Side-chain preferences of a minibinder against an Umbelopsis decapping enzyme-like protein

A tryptophan on a β-strand is the landmark of the site examined here, on an mRNA-decapping enzyme-like protein from Umbelopsis. With a phenylalanine and nearby aliphatic residues, it forms a hydrophobic surface bordered by polar and acidic groups. All structures and changes in binding described here are predicted, not measured.

The target sequence is: MDLKARKAANLSVLRRHDPSIIDLLDQSSHAVVYCFDQSKAGWAKKGIEGTVFLIKRNVPPHYGIYILNRLSIDNYRLLLTEDLVIELQDEYIIYQTPSDDICCLWLYEVDDRERICKEMIK

The starting design, a helical minibinder of 78 residues, is: MSRRERRFERRFRKLMRVLRAFVSSRGGVSDADLDEVLRELRELSREYKGGELARQVKDAFALARFAMAVQRRIRAAQ

Backbone model:
Amino acid sequence: MDLKARKAANLSVLRRHDPSIIDLLDQSSHAVVYCFDQSKAGWAKKGIEGTVFLIKRNVPPHYGIYILNRLSIDNYRLLLTEDLVIELQDEYIIYQTPSDDICCLWLYEVDDRERICKEMIK
Amino acid sequence: MSRRERRFERRFRKLMRVLRAFVSSRGGVSDADLDEVLRELRELSREYKGGELARQVKDAFALARFAMAVQRRIRAAQ
């Protein structure tokens, strides 16, 4: 399957979950989501890992990431708003949600980390 | 628990109080407090290498640097 056909298939799958998605701008083959657990003073897995896509939407927020979860039917969507703070620190893309959770995205592919993080920052 | 580990726990608990305060108040800690956290984490990183304690220091370092970035952005927005 060539890259155009794979992109079209992935876009079709993602649009079933969020019909506002109109394009896939980038992706990484395996990402893991962690959230900071204050009781343990460290990162704990959120139960989300899989292919991560940088998505473009035709309604605000126009950008986001979407993870097709390999661990369960519950996927992960993070909409990139102006007040979302995102930083790459070591191997983690760290962000704080509006609900004050601090989470991070770990990308298996080292070369993707800086690229994806720069694209997520608005 | 060994004497070395108890010393780590005491020092780590102090710096984690600052980082937990940041998490709870979204940038409500002083720059001086965060600078002290970063300095102590550098010291702990030199003293405790490998294993779970080093991992805890690494995780706290990432959070501390994130906290500094958040505070810098808040000041720039004012």

The binder's third helix lies across the strands, placing D59 against target W43, L63 against target F36 and I102, and F66 among several target residues around I94. Its first helix adds contacts with target F36, Q38, A41 and I102. Each new design is made from the best design so far and compared with it.

The A62L variant is predicted to bind the target better. The original alanine, in the third helix, only grazes target Q89 and I94, whereas leucine rests against W43, Y92 and I94. The longer side chain probably buries hydrophobic surface that a methyl group cannot reach. The change is carried forward.

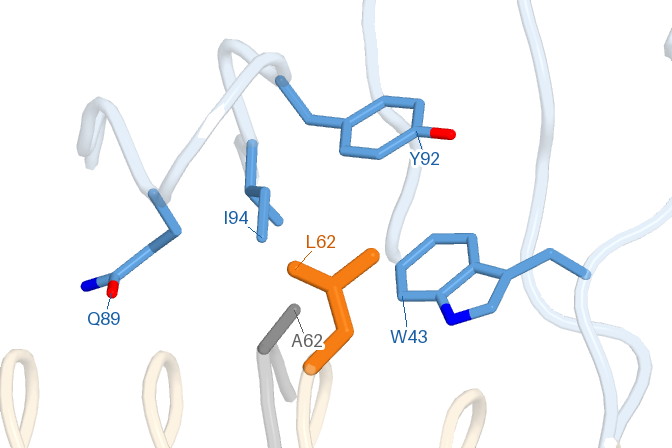
A62L beside target W43, Q89, Y92 and I94, with the old side chain in gray, the new one in orange and target residues in blue. Dashes in these pictures mark polar contacts in a single prediction; the description keeps to bonds found in a majority of the models.

The computed affinity of the L63R variant is far lower than that of the best design so far. Leucine lies against target F36 and I102, but with arginine the complex cannot be modelled reliably. A long, charged side chain presumably suits these nonpolar partners poorly, and leucine is retained.

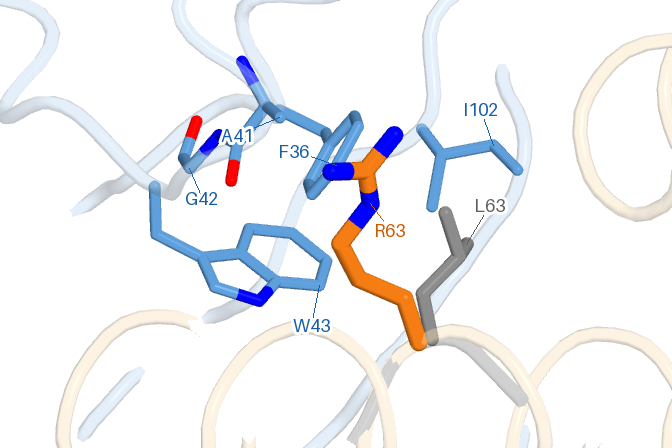
L63R, superimposed on the earlier design's pose, with target F36, A41, G42, W43 and I102.

Given L63V, binding is expected to diminish. Valine keeps the contact with target F36 and meets W43, but loses I102. Hydrophobicity alone therefore seems insufficient, and the reach of leucine may matter. The change is discarded.

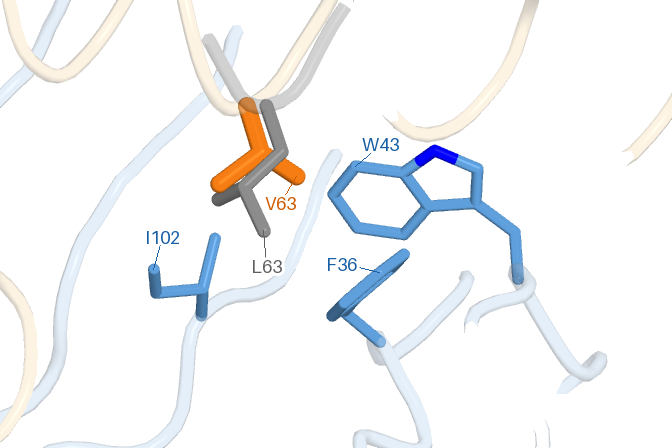
L63V with target F36, W43 and I102.

As far as predicted binding goes, A69P is detrimental. Alanine sits against target E87, while the proline design has no dependable bound arrangement. Proline lacks a backbone amide hydrogen and probably distorts the third helix, so alanine stays.

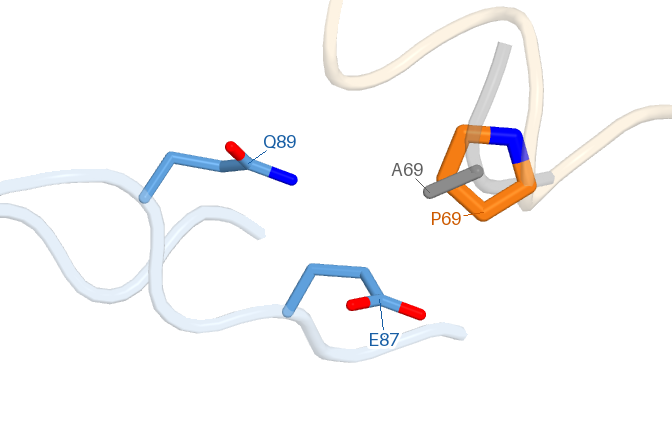
A69P with target E87 and Q89.

Bearing V23I, the binder is predicted to bind more strongly. This first-helix position keeps its contacts with target Q38 and I102, and its backbone gains a hydrogen bond to Q96. Packing is lost between binder F22 and target I102, and between binder R73 and target V85. The extra carbon may seat the helix well enough to outweigh those losses. V23I joins A62L in the best design so far.

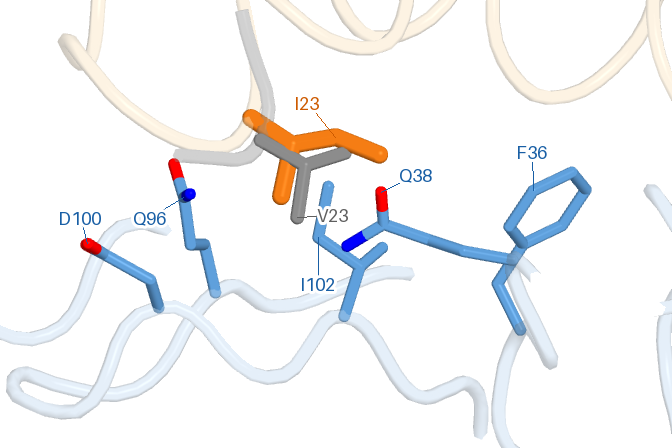
V23I with target F36, Q38, Q96, D100 and I102.

The F22Q variant is expected to bind worse. Phenylalanine now only skims target Q96 and I102, and glutamine makes no persistent contact. Binder I23 leaves target Q38, binder R20 exchanges its hydrogen bond to that residue for packing, and binder L63 meets target W43. The ring may help position the first helix, and it is retained.

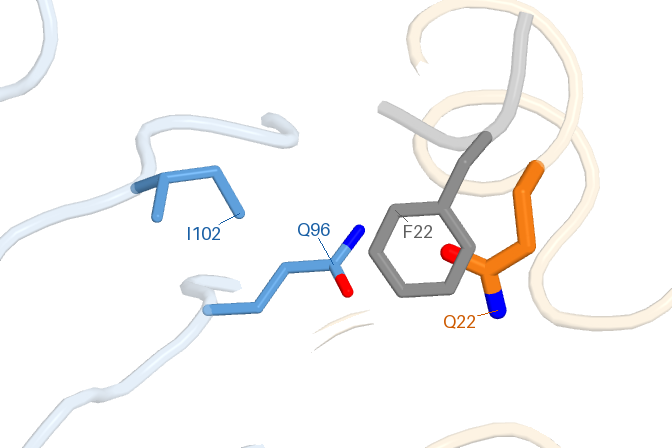
F22Q with target Q96 and I102.

The modelled affinity of the R73K variant is about the same as that of the best design so far. Both residues, late in the third helix, lie against target E87 and form a salt bridge with it, which suggests that either positive group serves. Arginine remains.

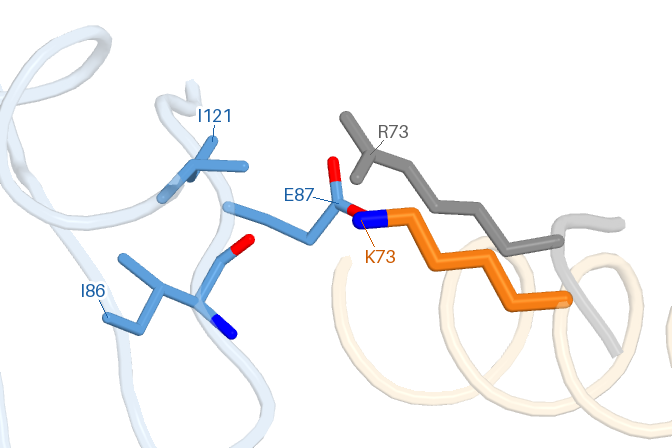
R73K with target I86, E87 and I121.

Given A69R, weaker binding is expected. Arginine preserves the packing on target E87 and adds a salt bridge to it, while binder F22 regains target I102. These contacts do not explain the decline, although desolvating and ordering a flexible charged side chain can cost more than an ion pair returns. Alanine is kept.

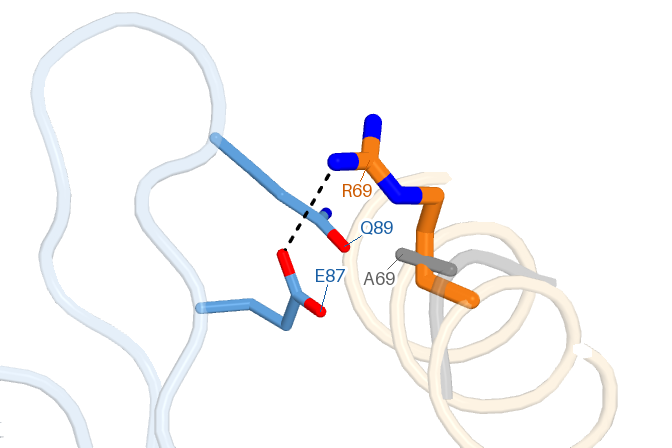
A69R with target E87 and Q89.

For computed binding, A60V is beneficial. Alanine at this third-helix position has no lasting contact, whereas valine reaches target F36 and A41. Binder R55 also gains hydrogen bonds to the backbone of target K40 and A41. In the first helix, M16 leaves target F36, and R20 trades its hydrogen bond to target Q38 for packing. Valine probably extends the third helix's hold on the hydrophobic surface, and it is carried forward with A62L and V23I.

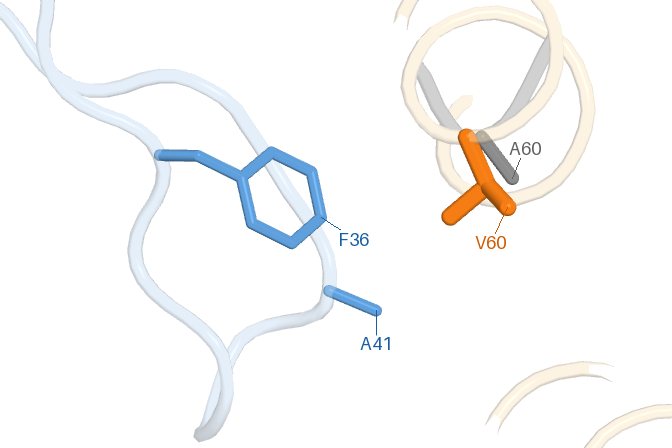
A60V with target F36 and A41.

With R65K, the binder's predicted binding strength is essentially unchanged. Lysine maintains the salt bridge from the third helix to target D90 and adds a contact with Q89. The shared charge seems more relevant than the shape of the group carrying it. The change is not adopted.

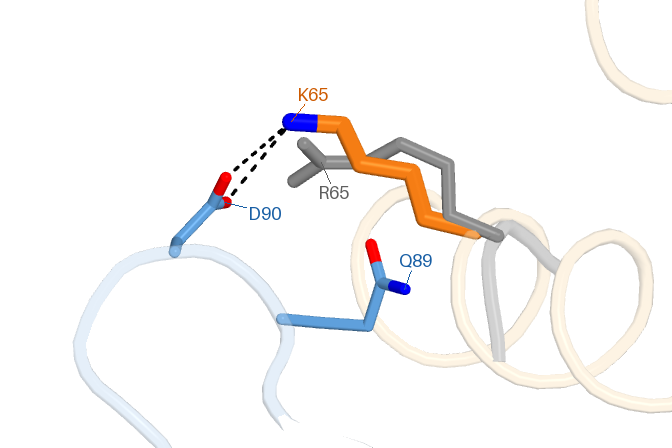
R65K with target Q89 and D90.

The M68Q variant is predicted to bind about equally well. Although the position belongs to the third helix, neither residue engages the target consistently, which probably accounts for the tolerance. Methionine stays.

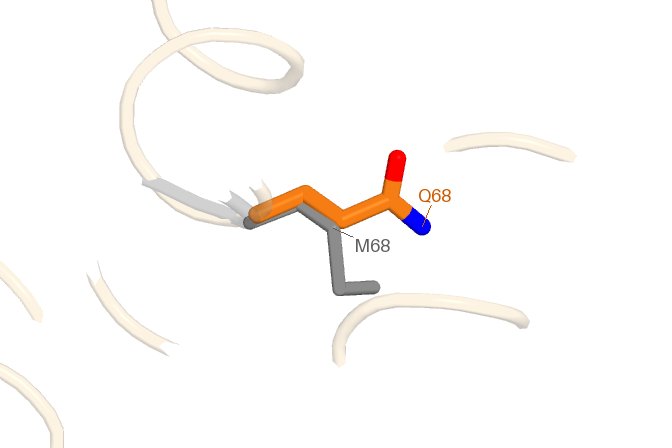
M68Q, with no target residue near enough to be drawn.

The computed affinity of the L63F variant is much lower. Phenylalanine touches target F36 and I102, as leucine does, but the surroundings shift. Binder R55 loses its hydrogen bonds to target K40 and A41, binder M16 returns to target F36 and A41, and binder R20 reverts to hydrogen bonding with target Q38. The ring may be too bulky to let the helix settle as before, and leucine is retained.

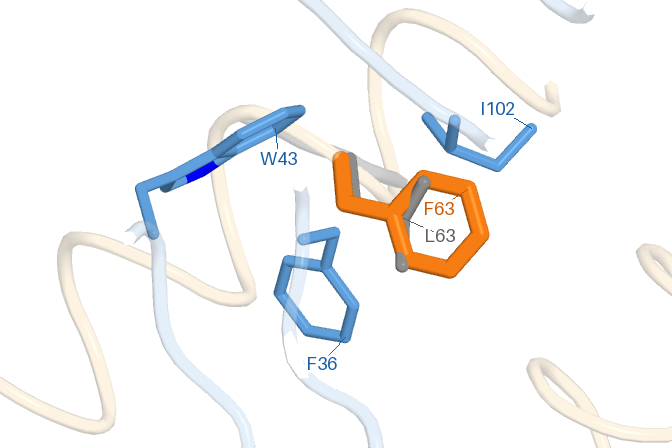
L63F with target F36, W43 and I102.

Given S24R, binding is expected to be largely unaltered. Serine and arginine both merely brush target D100 from the first helix, and binder I23 loses its contact with target Q38. No salt bridge forms, so proximity to an acidic residue appears to offer little by itself. Serine remains.

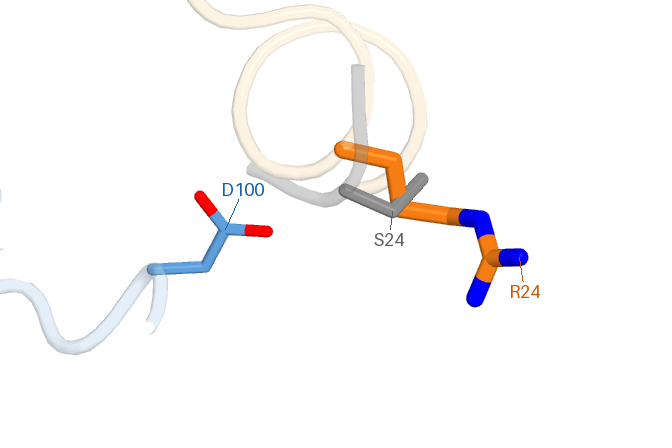
S24R with target D100.

In terms of predicted binding, L63E is severely detrimental. In place of leucine's fit against target F36 and I102, no trustworthy complex emerges. Burying a carboxylate there is presumably costly, consistent with the result for arginine, and the change is discarded.

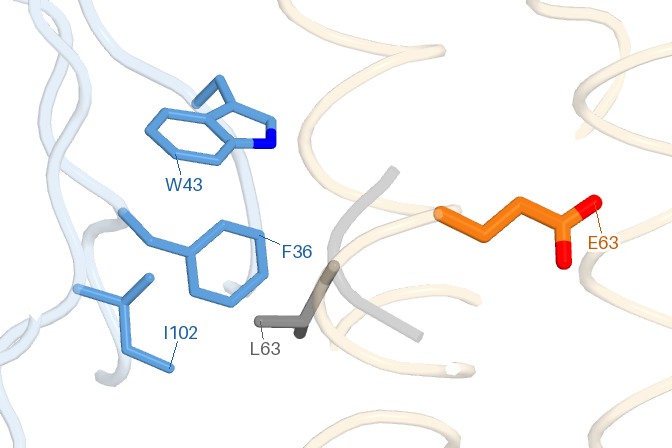
L63E with target F36, W43 and I102.

Bearing F66I, the binder is expected to bind far less strongly. The phenylalanine ring spreads over target E87, I94, Y95, Q96 and I102, whereas the isoleucine design cannot be placed on the target with confidence. A smaller, β-branched side chain probably cannot cover the same surface. Phenylalanine is kept.

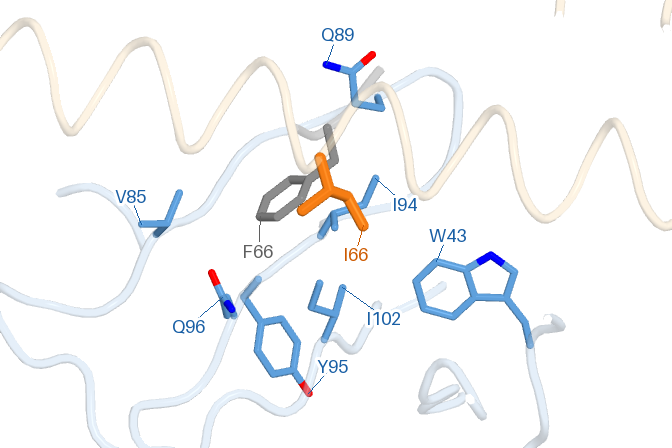
F66I with target W43, V85, Q89, I94, Y95, Q96 and I102.

The D59T variant is predicted to bind much worse. Aspartate lies against target G42 and W43, hydrogen bonds to the backbone of W43, and bonds to that residue through its own backbone as well. Threonine keeps the packing and adds target F36, but these hydrogen bonds disappear. Among other shifts, binder I23 loses target Q38 and D100, and binder Q56 replaces R55 in bonding to target K40. Aspartate appears to provide a polar anchor that extra packing cannot replace, and it is retained.

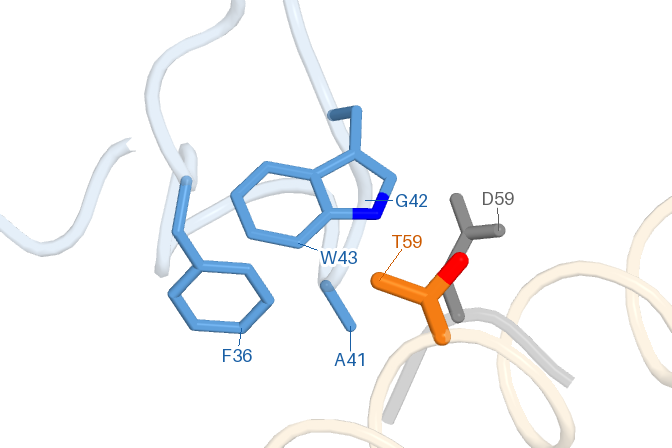
D59T with target F36, A41, G42 and W43.

The best design overall combines V23I, A60V and A62L. Its interface is modelled with confidence, and it is predicted to bind far better than the starting design.

Its sequence is: MSRRERRFERRFRKLMRVLRAFISSRGGVSDADLDEVLRELRELSREYKGGELARQVKDVFLLARFAMAVQRRIRAAQ

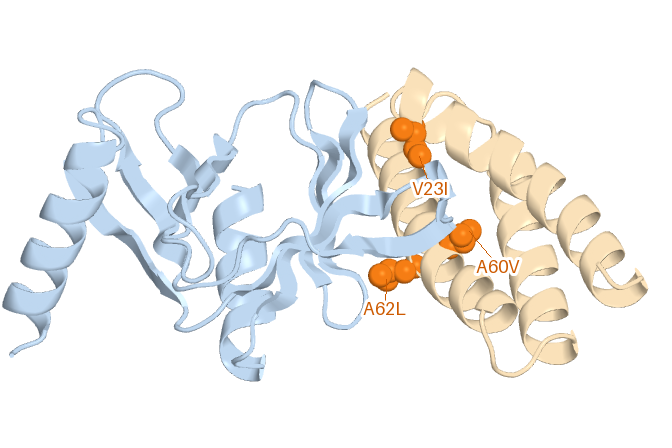
The final complex, with the target in pale blue, the binder in pale orange and the side chains of V23I, A60V and A62L as orange spheres.

The predictions favor a binder that covers the target's hydrophobic strands with closely fitted side chains. In the third helix, this means valine at 60 against target F36 and A41, leucine at 62 against W43, Y92 and I94, leucine at 63 spanning F36 and I102, and phenylalanine at 66 over the surface around I94. From the first helix, isoleucine is preferred at 23 beside target Q38 and I102, with phenylalanine at 22 in an apparently supporting role. The favored polar residues are aspartate at 59, hydrogen bonded to target W43, and either arginine or lysine at 65 and 73, paired with target D90 and E87 respectively. Binder positions 24 and 68 tolerate the changes tried.

The predictions disfavor either charge at binder position 63, as well as the smaller valine and larger phenylalanine there. They also argue against giving up the ring at 66 or the hydrogen bonds at 59, and against replacing the small alanine at 69 with proline or arginine.